Engineer: The target is ribosome hibernation promoting factor from Mesoaciditogaceae: MSNTKGEIKLKIQYKSRNVDISESMKEYLKKKVEKLERLIDDDSADLEMKFEKEHERTTVEATLRLRSIIVRSKETTKDFYVAIDSCVDTLEKRFKRFKDRYMTLKREKVQPVQPEIKDTEETDKVVKIKKFILSPIDVNEAILQMELLGHEFFVFRNAEDGQINVLYKREDGNYGLIIPQ

The starting minibinder is: GLEFAERLVELAQEEMKQVLEEYIEEISEINPELVEILKLLLPAFFAQLEDFLESFEEEYDEEEDEEEEEAEFAERLGRMFSNMMQYVEEIIQ

Analyst: All structures and binding outcomes here are computed predictions, not measurements.

Engineer: The first trial changes the binder's glutamate 15 to isoleucine and isoleucine 37 to histidine. Is predicted binding lost?

Analyst: Yes, predicted binding declines, and the starting design remains the reference. Originally, Glu15 forms a salt bridge with the target's Arg101, and Ile37 rests against its Val155. The pair removes a charge and makes a hydrophobic contact more polar, but the variant cannot be placed reliably, and either mutation could be responsible.

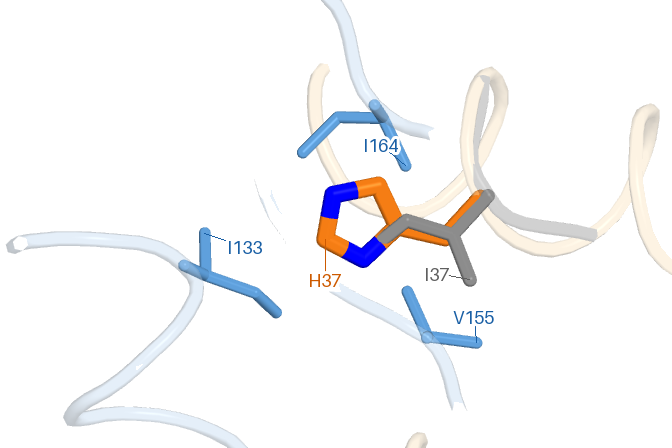
Isoleucine 37 to histidine on the earlier pose, with the old side chain gray, the new one orange, and target Ile133, Val155 and Ile164 blue. In every panel, a dashed line is a polar contact in that particular model; the text goes by what most predictions agree on, which may be fewer bonds.

Engineer: Does methionine 80 to lysine improve computed affinity?

Analyst: Yes, computed affinity improves, making this the reference. Met80, in the binder's third helix, has no stable partner, whereas lysine forms a salt bridge with the target's Glu171. Complementary charge probably helps. The pose also shifts: binder Phe45 meets target Phe153, while the first helix loses its salt bridges to target Arg97 and Arg101.

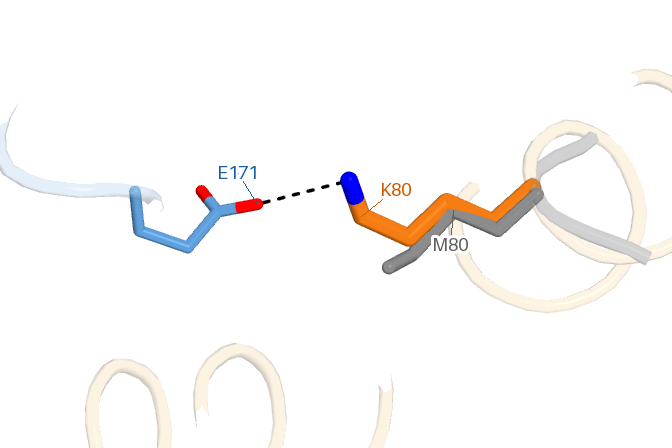
Methionine 80 to lysine, beside target Glu171.

Engineer: Is my colleague correct that glutamine 93 to glutamate should bind more poorly in the predictions?

Analyst: Yes, predicted binding is weaker, so the mutation is dropped. Gln93, the binder's last residue, only grazes the target's Lys128. Glutamate might seem a good partner for lysine, but the variant has no dependable pose, and the contacts don't explain the loss.

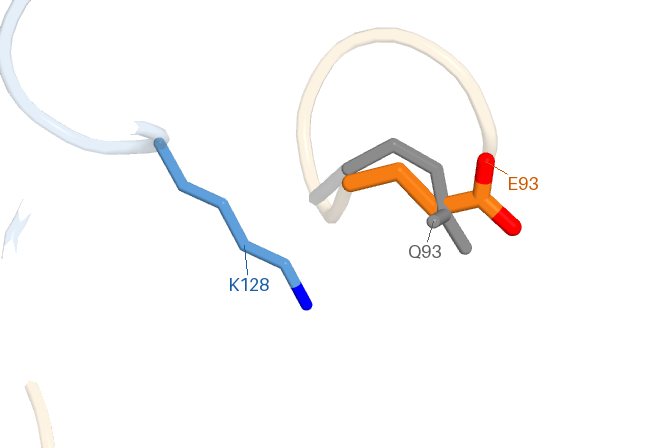
Glutamine 93 to glutamate, near target Lys128.

Engineer: With leucine 40 to tyrosine and aspartate 51 to asparagine, is modelled binding tighter or looser?

Analyst: Much looser in the model, and neither is kept. In the reference's second helix, Leu40 nestles against the target's Ile164, Val166, Ile178 and Pro180, while Asp51 pairs with its Arg170. The variant's placement is uncertain. Tyrosine may crowd that hydrophobic patch, and asparagine gives up the charge, but this trial cannot separate them.

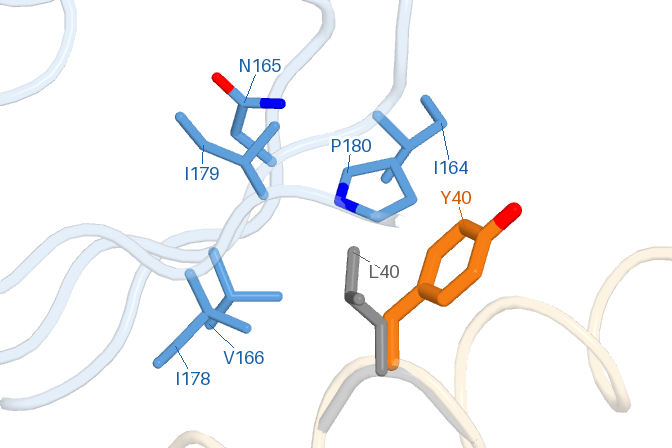
Leucine 40 to tyrosine, among target Ile164, Val166, Ile178 and Pro180.

Engineer: What's the predicted outcome of leucine 40 to histidine with glutamine 48 to tryptophan?

Analyst: A reduction in predicted binding, so the reference stands. The binder's Gln48 hydrogen-bonds to the target's Glu152 and Lys169 backbone, and lies against Phe153 and Tyr168. No trustworthy pose emerges for the variant. Tryptophan may be too bulky to replace that amide, or histidine too polar for the patch Leu40 covers.

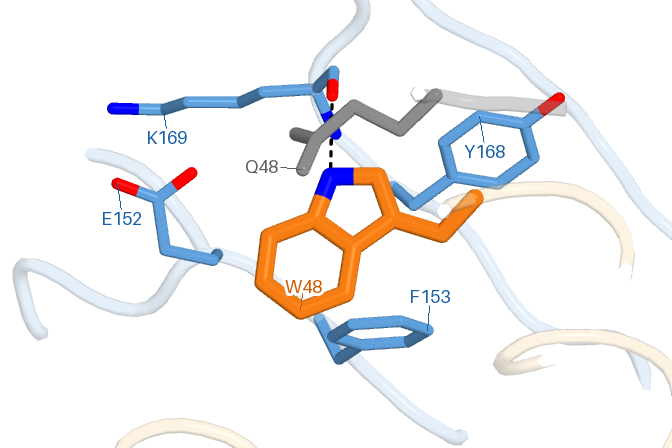
Glutamine 48 to tryptophan, with target Glu152, Phe153, Tyr168 and Lys169.

Engineer: What is the net effect of isoleucine 91 to phenylalanine?

Analyst: A net gain in computed binding, and it joins the reference. Near the end of the third helix, Ile91 touches the target's Phe132, whereas phenylalanine lies against its Val155. The larger ring plausibly covers this hydrophobic strand better, although binder Ile37 loses its contact with Phe132.

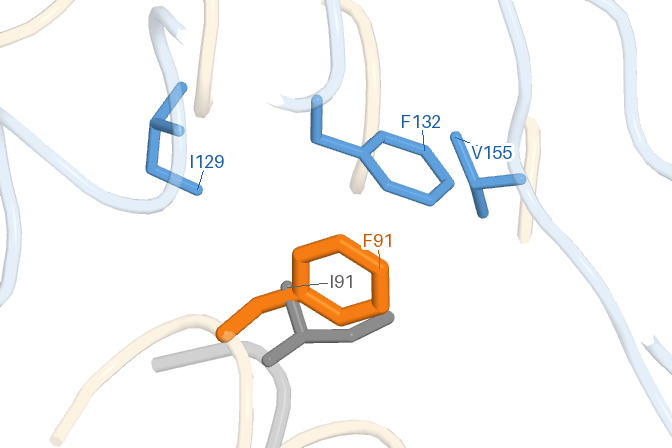
Isoleucine 91 to phenylalanine, near target Ile129, Phe132 and Val155.

Engineer: Is predicted binding lost with phenylalanine 45 to tryptophan and arginine 76 to histidine?

Analyst: Yes, predicted binding falls sharply, and both are discarded. In the reference, Phe45 meets the target's Phe153, and Arg76 forms a salt bridge with its Glu171. The new pose is unreliable. Shorter, mostly neutral histidine is a poor substitute for arginine, and tryptophan needs more room, so either could matter.

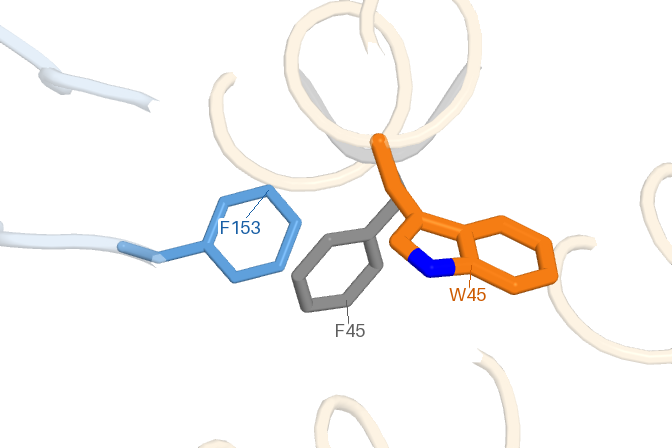
Phenylalanine 45 to tryptophan, beside target Phe153.

Engineer: Does glutamine 48 to methionine with lysine 80 to alanine improve computed affinity?

Analyst: No, computed affinity drops steeply, leaving the reference unchanged. Methionine cannot reproduce Gln48's hydrogen bonds, and alanine cannot pair with the target's Glu171 as Lys80 does. With no convincing pose, I can only infer that stripping polar partners from this loop is costly.

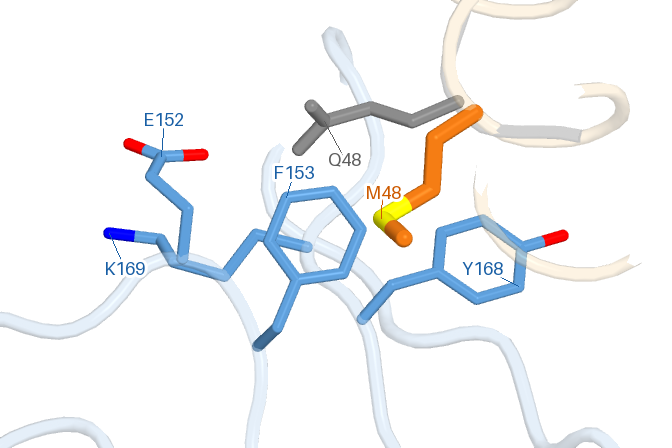
Glutamine 48 to methionine, with target Glu152, Phe153, Tyr168 and Lys169.

Engineer: My colleague expects poorer binding from phenylalanine 45 to histidine with tyrosine 87 to tryptophan. Do the predictions agree?

Analyst: Yes, predicted binding is far poorer, so neither stays. The binder's Tyr87 lies across the target's His151, Phe153 and Val155 and hydrogen-bonds to the strand's backbone. Tryptophan lacks its hydroxyl, and histidine offers Phe153 a more polar partner than Phe45. The variant finds no clear placement, and the blame cannot be divided.

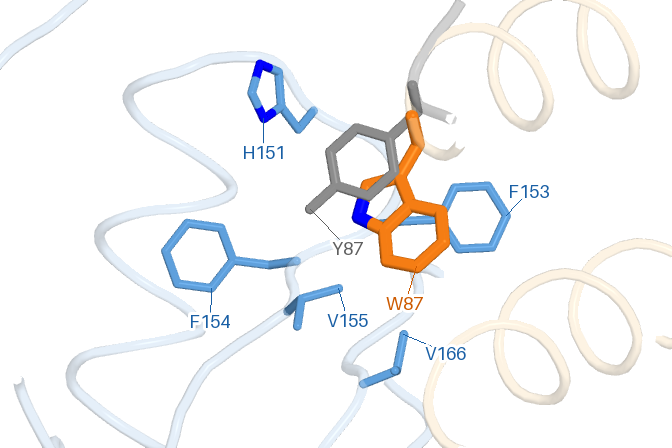
Tyrosine 87 to tryptophan, near target His151, Phe153, Phe154 and Val155.

Engineer: Is modelled binding tighter or looser with isoleucine 37 to threonine and serine 55 to histidine?

Analyst: Neither; modelled binding is about the same, and the reference holds. Threonine, branched like isoleucine, still meets the target's Val155, and histidine touches its Glu171 as serine does. The pose shifts, and binder Tyr87 loses its hydrogen bond to the Phe153 backbone. Both positions appear to allow some variation.

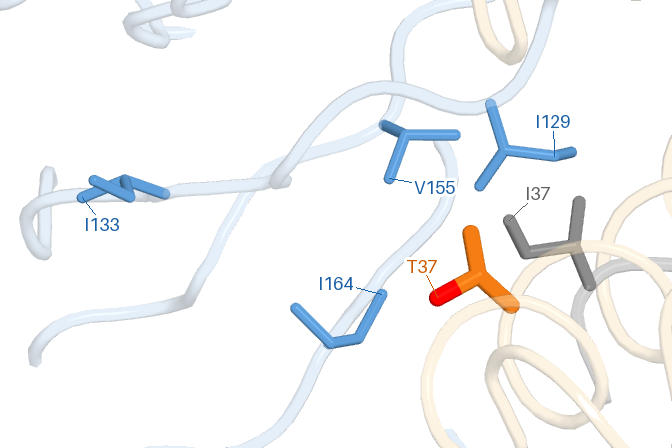
Isoleucine 37 to threonine, near target Ile133, Val155 and Ile164.

Engineer: What's the outcome of glutamate 36 to glutamine with glutamate 90 to leucine?

Analyst: A predicted improvement, and both enter the reference. Glu36 has no lasting contact, while glutamine brushes the target's Ile164 and Pro180. Glu90 skims target His151, and leucine skims both that and Ile117. Removing charge beside hydrophobic surface may help, but these contacts are faint, and neither mutation can be credited alone.

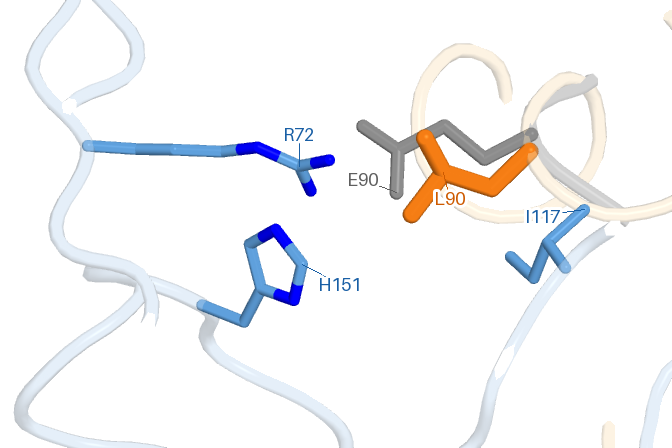
Glutamate 90 to leucine, near target Arg72, Ile117 and His151.

Engineer: What is the net effect of glutamate 3 to glycine with glutamate 29 to aspartate?

Analyst: A large net loss in computed binding, so both are dropped. Neither first-helix position holds a contact before or after. Elsewhere the packing rearranges, with binder Ile37, Leu40 and Leu41 losing target Val155, Pro180 and Val166 respectively, though other contacts form. Glycine and aspartate both favor helices less than glutamate, so an indirect effect on the fold is possible.

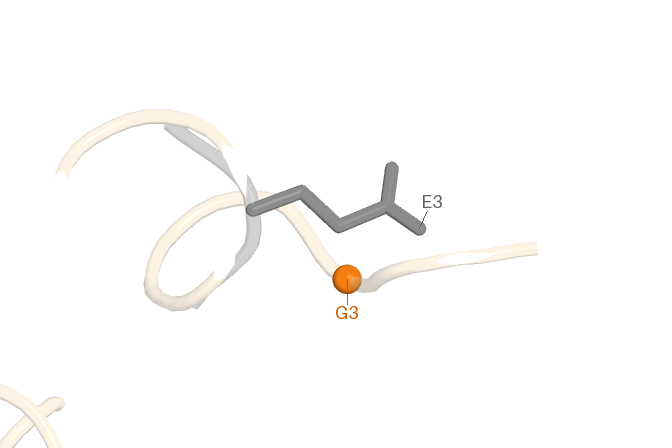
Glutamate 3 to glycine, with no target residue close enough to draw.

Engineer: Is predicted binding lost with glutamate 26 to valine?

Analyst: No, predicted binding is preserved, though the mutation isn't adopted. In the starting design, Glu26 pairs with the target's Arg94 and Arg97, but in the reference it has no regular partner, and valine finds none. There seems to be little left to lose here.

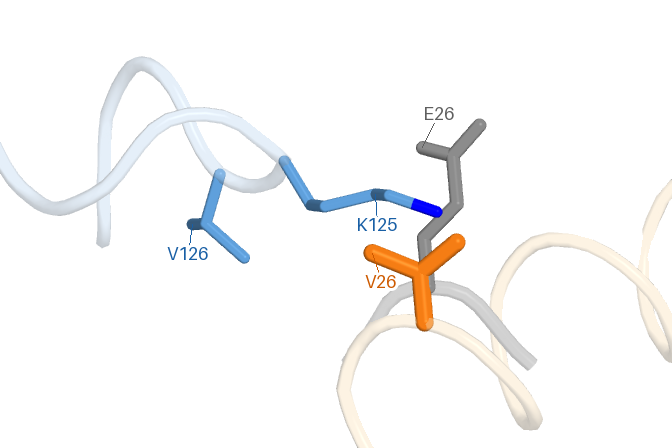
Glutamate 26 to valine, near target Lys125 and Val126.

Engineer: Does aspartate 51 to asparagine alone improve computed affinity?

Analyst: No, computed affinity is steady, and Asp51 stays. Asparagine gives up the salt bridge to the target's Arg170 but still touches it and hydrogen-bonds to the Glu171 backbone. It also removes a negative charge near Glu171, and binder Lys80 gains a salt bridge to target Glu152, so the effects may cancel. This makes tyrosine 40 the likelier culprit in the earlier pairing.

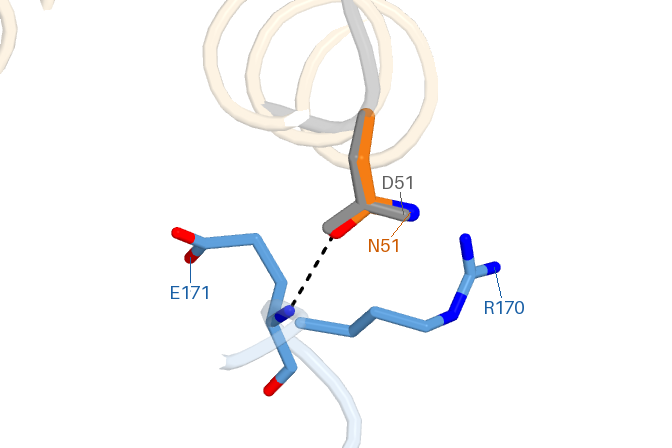
Aspartate 51 to asparagine, beside target Arg170 and Glu171.

Engineer: My colleague thinks glutamine 48 to asparagine binds more poorly. Is that the prediction?

Analyst: Yes, predicted binding weakens, and the reference is retained. The shorter amide keeps the target's Phe153 and Lys169 backbone but loses the Glu152 hydrogen bond and the Tyr168 contact. It apparently falls short in this setting, even though binder Lys80 again reaches Glu152.

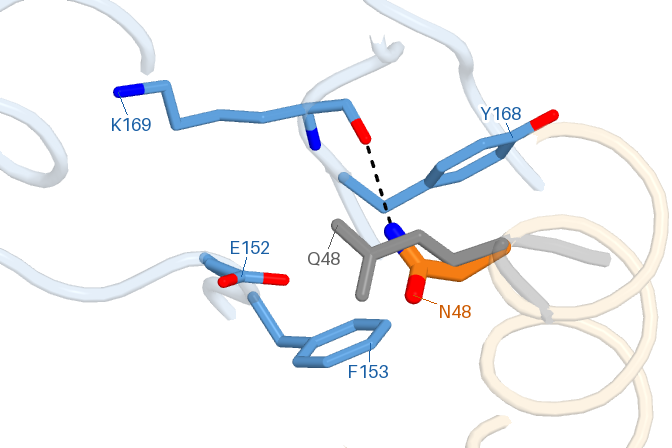
Glutamine 48 to asparagine, with target Glu152, Phe153, Tyr168 and Lys169.

Engineer: Is modelled binding tighter or looser with proline 43 to glutamine and glutamine 48 to asparagine together?

Analyst: Tighter than the reference in the model, and both are kept. Pro43 hardly reaches the target's Ile178, whereas glutamine settles against it. Asn48 now makes all of Gln48's contacts, and Lys80 pairs with Glu152. Since asparagine alone is unfavorable, Gln43 makes the difference, perhaps because replacing proline lets the second helix seat better. Whether Asn48 is needed remains unknown.

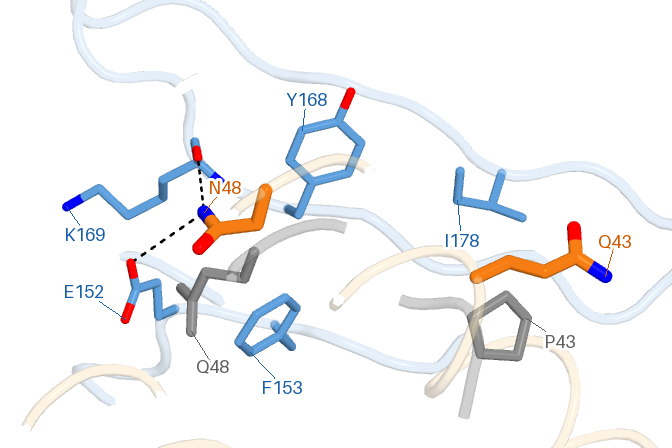
Proline 43 to glutamine and glutamine 48 to asparagine, with target Glu152, Phe153, Tyr168, Lys169 and Ile178.

Engineer: Which design is best overall?

Analyst: That one, which carries Gln36, Gln43, Asn48, Lys80, Leu90 and Phe91. It has a confidently modelled interface and far better predicted binding than the start: GLEFAERLVELAQEEMKQVLEEYIEEISEINPELVQILKLLLQAFFANLEDFLESFEEEYDEEEDEEEEEAEFAERLGRKFSNMMQYVELFIQ

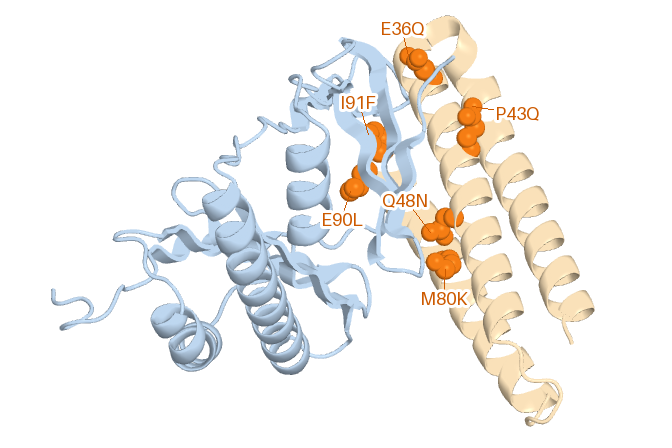
The final complex, with the target pale blue, the binder pale orange, and side chains that differ from the start as orange spheres.

Engineer: What does this target want from a binder?

Analyst: The predictions favor hydrophobic cover for the target's strands, supplied by the binder's second and third helices. Binder Ile37, Leu40, Leu41, Ala44 and Met84 cover target Phe153, Val155, Ile164 and Val166. Aromatic Tyr87 and Phe91 extend that surface, and Gln43 meets target Ile178.

Beside this patch, they favor positive binder residues at 76 and 80 facing target Glu171, with Lys80 also reaching Glu152. Binder position 48 suits an amide that hydrogen-bonds to target Glu152 and the Lys169 backbone, while 51 accepts aspartate or asparagine.

They disfavor glutamate at binder position 93 and, with Asn48, proline at 43. Evidence from paired mutations also cautions against rings at 40, replacing Phe45 or Tyr87, losing the amide at 48 or the positive charges, and helix-weakening residues even away from the interface.